A phenylalanine on a helix of acyl carrier protein lay at the centre of the site, with a methionine a turn away and acidic residues around them. A nanobody was varied against this surface, and each trial was compared with the parent, the best design up to that point. All structures and effects came from computational prediction, and none was measured.

Target sequence: MVFERIRTIISTQLNIPEAHMEIDTSFVSELNADSLDIFQIVMALEEEFEIEIPEEYISKIDTIRDAVTYIKIHLGIIEE

Starting nanobody: EVQLVESGGGLVQPGGSLTLSCAASGFSVSNEGSAWYRQAPGKKRELVAGIYGSGNTLYMDSVKGRFTISRDNAKNSVYLQMNSLRAEDTAVYYCATRYRDGGRVRLVWGQGTLVTVSS

Predicted complex (target, then binder):
Amino acid sequence: MVFERIRTIISTQLNIPEAHMEIDTSFVSELNADSLDIFQIVMALEEEFEIEIPEEYISKIDTIRDAVTYIKIHLGIIEE
Amino acid sequence: EVQLVESGGGLVQPGGSLTLSCAASGFSVSNEGSAWYRQAPGKKRELVAGIYGSGNTLYMDSVKGRFTISRDNAKNSVYLQMNSLRAEDTAVYYCATRYRDGGRVRLVWGQGTLVTVSS
Repeated sequence: MVFERIRTIISTQLNIPEAHMEIDTSFVSELNADSLDIFQIVMALEEEFEIEIPEEYISKIDTIRDAVTYIKIHLGIIEE
Repeated sequence: EVQLVESGGGLVQPGGSLTLSCAASGFSVSNEGSAWYRQAPGKKRELVAGIYGSGNTLYMDSVKGRFTISRDNAKNSVYLQMNSLRAEDTAVYYCATRYRDGGRVRLVWGQGTLVTVSS
């Protein structure tokens, strides 16, 4: 599932247990991710899902739900 | 063929400087995200610096003010200027750049270049 795959990536990148993360968990306010952490996570997501995440959208990503939504939309477009 | 080749590593004294280069062939680095990683013996690979396709740059705290990542579109290369080098900067340095292959996105990695900071 997309959420679980994204959560595993974030856990690996931030060294934070998956159990501490929920769909609405905030990268900055709850996981204390800085801008370098976000850059690293985005590169890992782009590689995992083989998609582009535009720079202008990265500034709009606050929660894990935001990342899940973006990826589901772009994978669904590919699948159709 | 698509490849990245790092160069510029070597032995340097503490306080010294090195410029690492990452030359791309088979694809363009223009408007692509790139990064430098490093891995010291017995440690995990860590992100040192990143540059967005826009040119915006980001750095890990311990290198901020000492290292500068840049991209030269005309030379199809990414650079890492390393100043005020310390013993803890000793590592194999890798560059990685986003590559679009037929609508798919993936990372291309270099083979690494060794930087040793020692008296």

Numbering is sequential along each chain and follows no antibody scheme. At the start, the binder's CDR2 covered target Phe39, while CDR3 reached Met43 and formed salt bridges with Glu46, Glu50 and Glu52.

The first trial, G33M in CDR1, made the nanobody more likely to bind, by the model. Glycine had made no stable contact, whereas methionine lay against target Phe39 and Met43, and binder Ala35 also gained contact with Phe39. The flexible, nonpolar side chain probably filled a gap over this hydrophobic patch. G33M was carried forward.

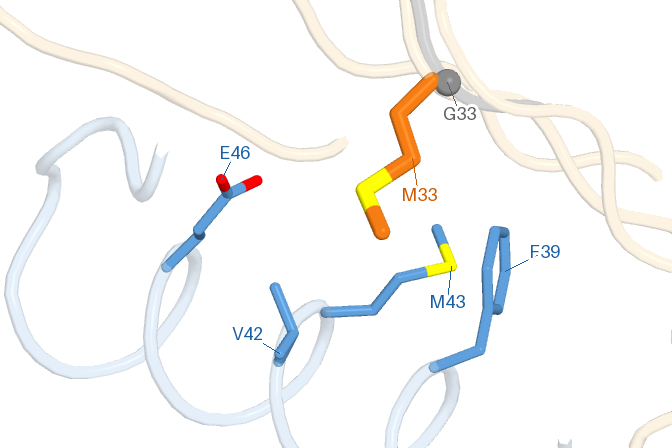
G33M beside target Phe39, Val42, Met43 and Glu46, with the old side chain gray, the new one orange and target residues blue. The close-ups each come from a single predicted structure, whose polar contacts are dashed; the text follows the consensus of the predictions, so the two can differ.

With G50L/R100P, predicted binding became far less likely, and no reliable complex emerged. In the parent, CDR2 Gly50 had grazed target Phe39, and CDR3 Arg100 had formed a salt bridge with target Glu52. Leucine may have crowded the ring, while proline removed a charge and may have distorted the loop.

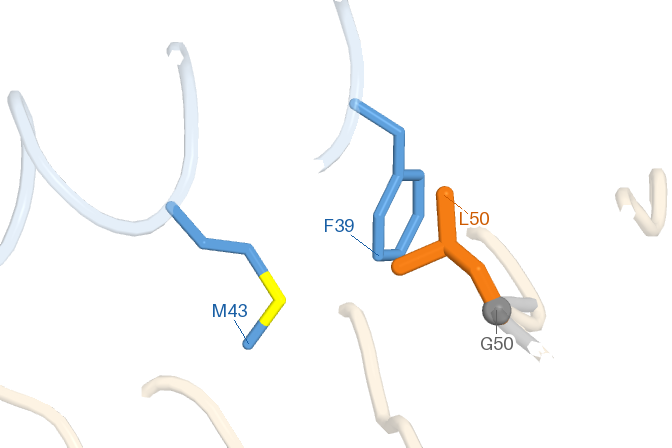
G50L laid onto the parent's pose, near target Phe39 and Met43.

S34L in CDR1 lowered the modelled likelihood of binding. Like serine, leucine only brushed target Phe39. Binder Ser54 and Arg98 gained interactions elsewhere, so the contacts did not explain the decline.

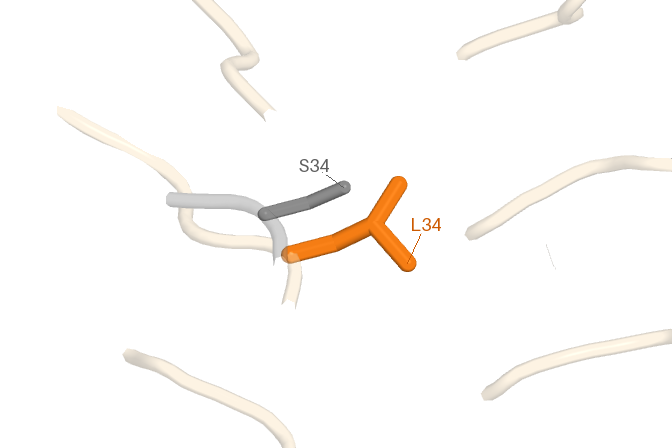
S34L, with no target residue close enough to be drawn.

M33Q/Y52N was far less likely to bind, by the model, which could not place it with confidence. Binder Met33 had covered target Phe39 and Met43, and CDR2 Tyr52 had rested on Phe39, Glu55 and Ile58. Polar amides presumably suited this surface poorly, although their effects were not separated.

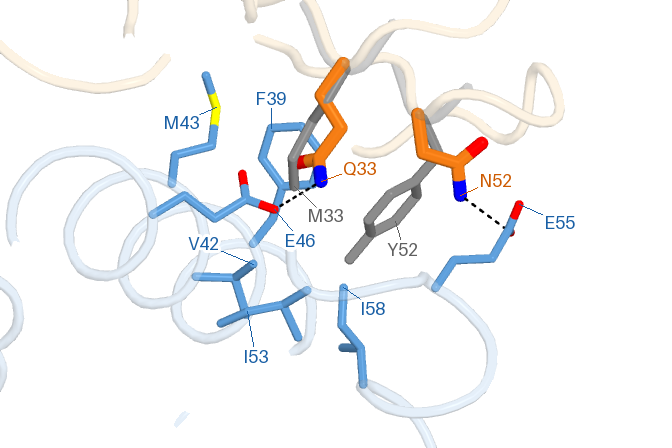
M33Q/Y52N among target residues including Phe39, Met43, Glu55 and Ile58.

S34V alone sharply reduced the predicted chance of binding and left no dependable pose. Because binder Ser34 had scarcely touched target Phe39, the cause may have lain within the nanobody, where neither valine nor leucine could reproduce a small, polar side chain.

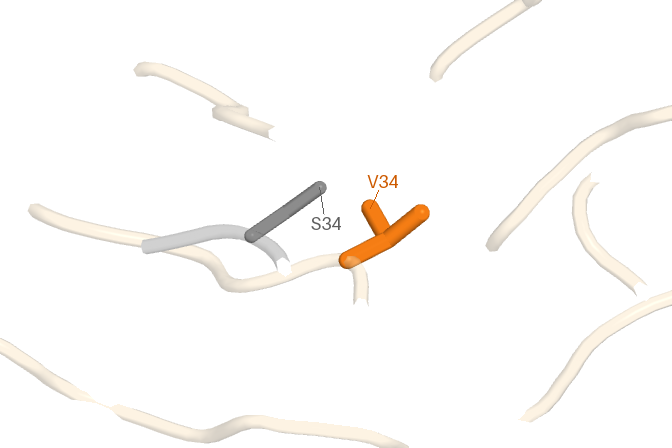
S34V, with no target residue within drawing range.

The model rated S34Y/Y52M much less likely to bind. Binder residue 34 remained marginal to the interface, and Met52 kept target Phe39 and Glu55 but lost Ile58. Binder Ala35 also left Phe39. Thinner hydrophobic packing may have outweighed new contacts from binder Ser54 and Arg98, and either substitution could have been responsible.

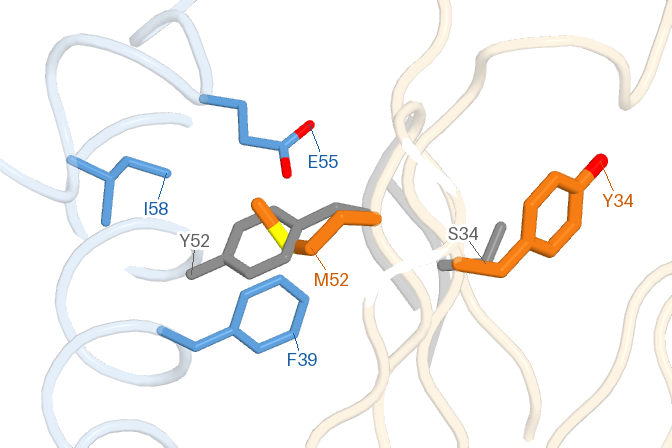
S34Y/Y52M with target Phe39, Glu55 and Ile58.

L58V/D101V raised the predicted likelihood of binding. In CDR2, Val58 retained leucine's contacts with target Ser35 and Phe39 and added Leu36, suggesting that the shorter, branched side chain fitted this end of the helix well. CDR3 residue 101 had no persistent contact before or after, but removing its negative charge may have helped against an acidic target. Neither substitution was tested alone, and both were kept.

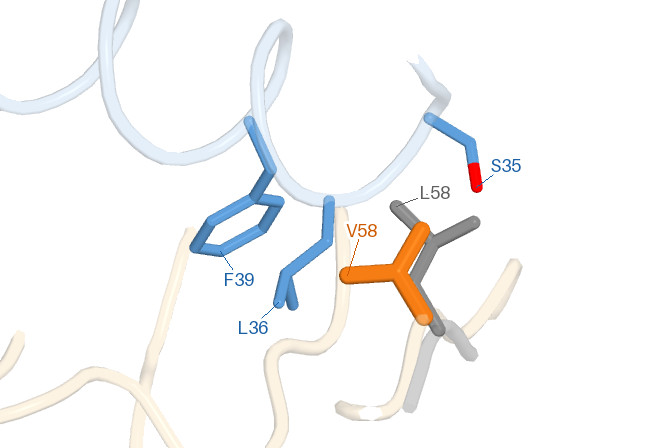
L58V with target Ser35, Leu36 and Phe39.

L107F in CDR3 gave a design more likely to bind, by the model. Phenylalanine preserved the contacts with target Met43 and Glu47 and also reached Glu46. In addition, framework Tyr37 and Trp109 closed onto target Met43, and binder Val105 met Glu46. The broader ring appeared to tighten the packing around the methionine. This variant became the parent.

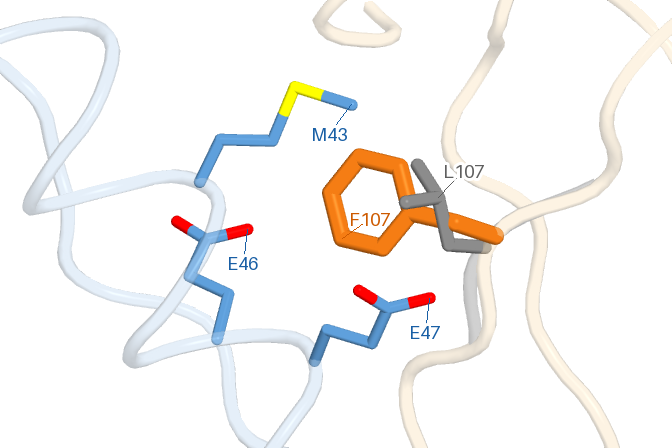
L107F with target Met43, Glu46 and Glu47.

S54R in CDR2 left the modelled chance of binding about the same. Serine had hydrogen-bonded to target Glu55, and arginine instead lay against that residue with a backbone hydrogen bond. No salt bridge formed, which may explain why the charge brought no benefit. The parent kept serine.

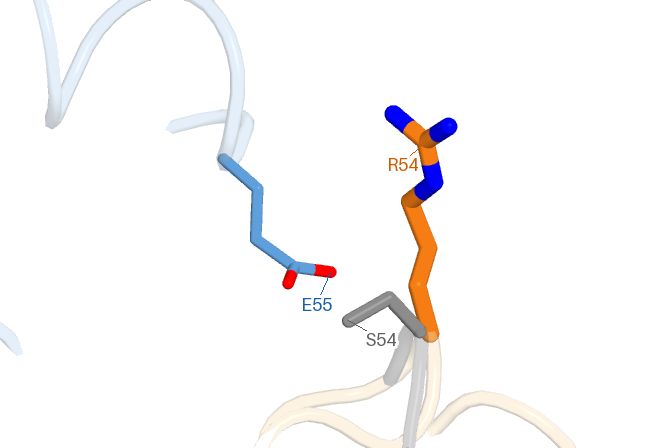
S54R beside target Glu55.

Binding was predicted to be far less likely after M33Y/Y59I. In this parent, binder Met33 contacted target Phe39, Val42 and Met43. Tyrosine kept only Val42 of these, reaching Glu46 and hydrogen-bonding to the backbone of Ile53 and Glu55. Binder Ala35 gained target Met43, but Tyr37, Leu47 and Val105 lost contacts. The polar bonds may have been a poor exchange for central packing, though Y59I could have contributed despite only skimming target Leu36 before and after.

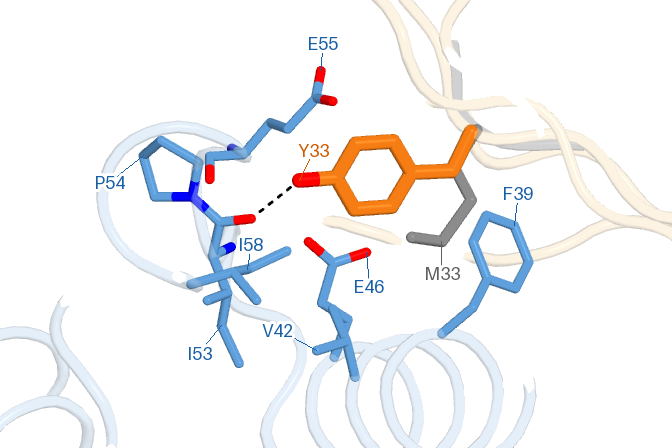
M33Y with target residues including Phe39, Val42, Glu46, Ile53 and Glu55.

Y52F/F107N caused a large fall in the computed likelihood of binding. Binder Phe52 held target Phe39 and Glu55 but not Ile58. Asn107 hydrogen-bonded to target Glu47 while giving up Met43 and Glu46, and binder Tyr37 and Val105 also lost packing. A small amide probably could not replace the ring, although the missing hydroxyl at position 52 may also have mattered.

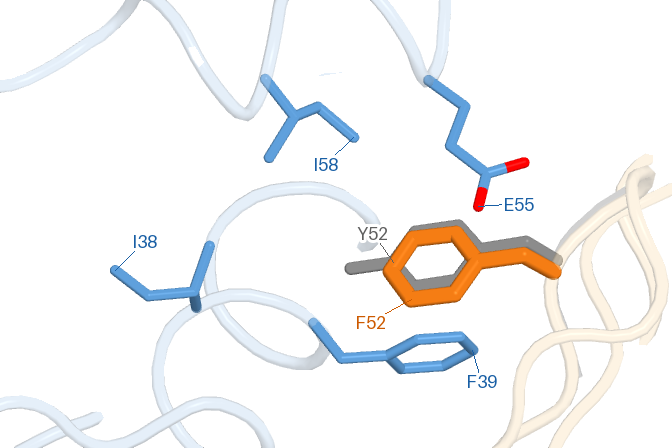
Y52F with target Ile38, Phe39, Glu55 and Ile58.

V58W was far less likely to bind in the model. Tryptophan touched target Ser35, Leu36 and Phe39 just as valine had, but framework Leu47 lost Phe39. The bulky indole may have disturbed neighbouring packing, though the contacts changed little for so large an effect.

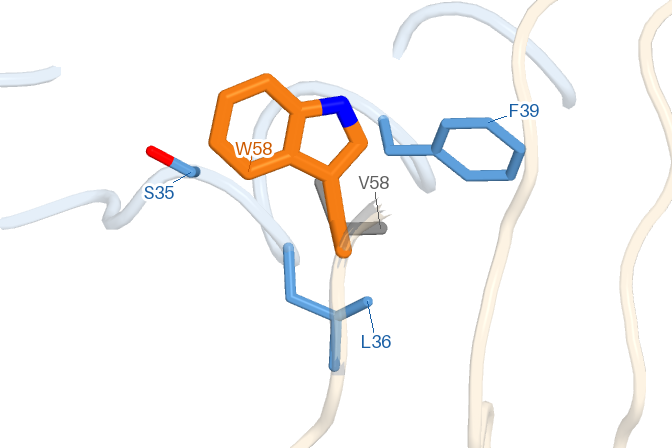
V58W with target Ser35, Leu36 and Phe39.

For Y52I/S54R, the predicted chance of binding dropped steeply. Binder Ile52 retained target Phe39 but lost Glu55 and Ile58, and Arg54 only grazed Glu55, with no hydrogen bond. Since S54R alone had been neutral, loss of the tyrosine was the likelier cause.

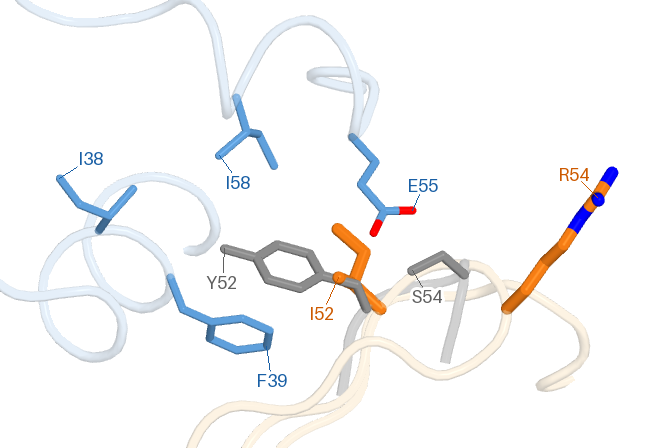
Y52I/S54R with target Ile38, Phe39, Glu55 and Ile58.

S34V/Y52L made binding much less likely, by the model. Binder Leu52 lost target Ile58, residue 34 still hardly met Phe39, and framework Tyr37 and Trp109 withdrew from Met43. S34V had been damaging by itself in an earlier parent, so the leucine's share was uncertain.

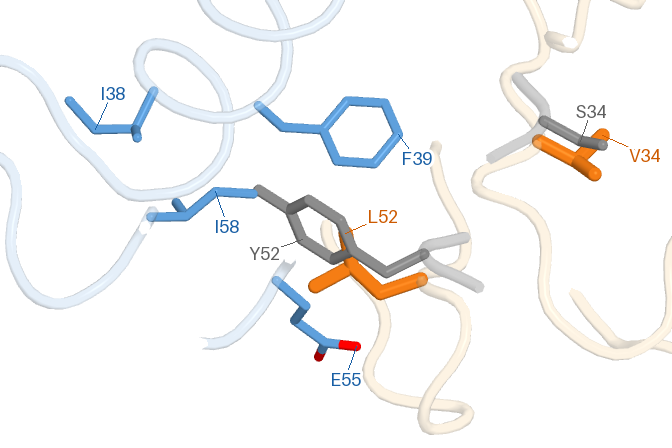
S34V/Y52L with target Ile38, Phe39, Glu55 and Ile58.

V58S was predicted to be about as likely to bind as the parent. Serine stayed against target Ser35 and Leu36, while both it and binder Leu47 lost Phe39. A new hydrogen bond to Ser35 plausibly compensated. Valine was retained.

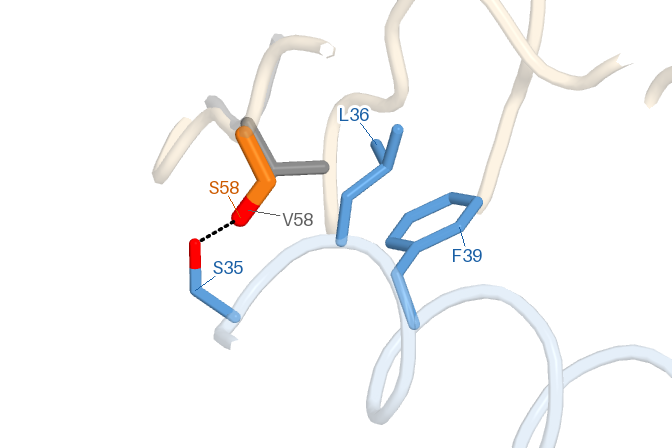
V58S with target Ser35, Leu36 and Phe39.

F107Y made no appreciable difference to the modelled likelihood of binding. The ring still covered target Met43 and Glu47, and a hydrogen bond replaced the packing on Glu46. Either aromatic residue seemed to serve, and phenylalanine stayed.

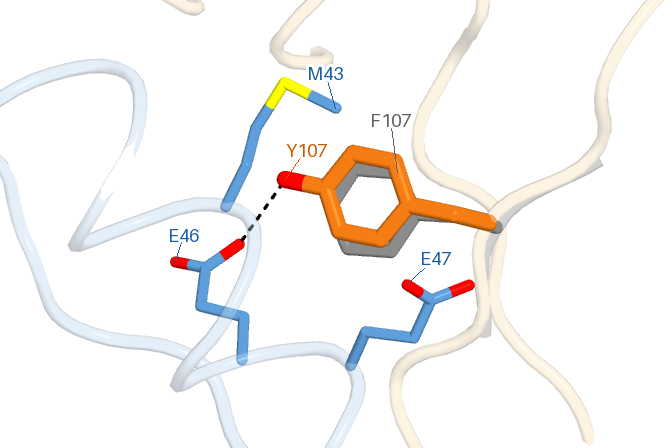
F107Y with target Met43, Glu46 and Glu47.

G50M/V58M left the design far less likely to bind, by the model. Binder Met50 pressed onto target Phe39 and Met43, where glycine had made almost no contact, and Met58 lost Ser35 and Leu36. Binder Leu47 and Arg98 gained contacts, but Met33 lost Phe39 and Val42, and Ala35 lost Phe39. Met50 may have displaced CDR1 from the patch, although its effect was not isolated.

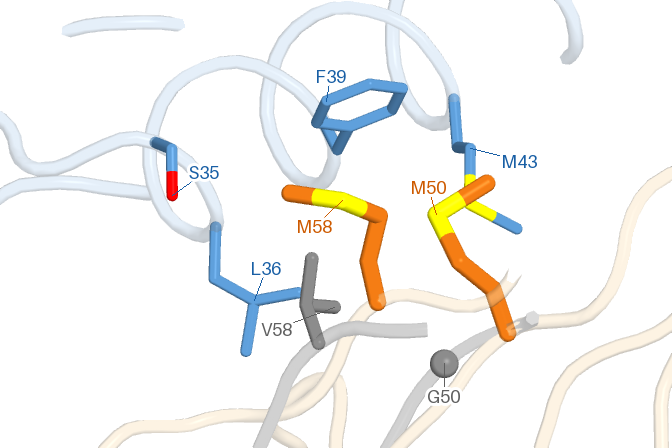
G50M/V58M with target Ser35, Leu36, Phe39 and Met43.

The best design overall carried G33M/L58V/D101V/L107F. It had a confidently predicted interface and was, by the model, far more likely to bind than the start.

Final nanobody: EVQLVESGGGLVQPGGSLTLSCAASGFSVSNEMSAWYRQAPGKKRELVAGIYGSGNTVYMDSVKGRFTISRDNAKNSVYLQMNSLRAEDTAVYYCATRYRVGGRVRFVWGQGTLVTVSS

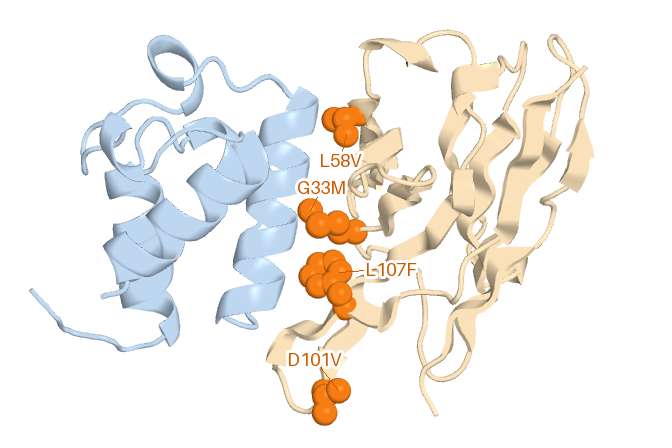
The final complex, with the target pale blue, the binder pale orange and side chains that differ from the start as orange spheres.

The predictions favored a binder that enclosed target Phe39 and Met43 in closely fitted nonpolar side chains. This meant methionine at binder position 33, phenylalanine or tyrosine at 107, and a compact residue such as valine or serine at 58, supported by Ala35, Tyr37, Leu47 and Trp109. Tyrosine was the only residue at 52 seen to reach target Ile58, though it was never replaced alone. Around this core, binder Arg98, Arg100 and Arg104 paired with target glutamates, Val105 bonded to the backbone of Glu50, and Ser54 and Asn56 hydrogen-bonded to Glu55. The predictions disfavored larger residues in place of binder Ser34 and tryptophan at 58. On the weaker evidence of paired substitutions, they also favored keeping Gly50 and avoiding glutamine or tyrosine at 33 and asparagine at 107.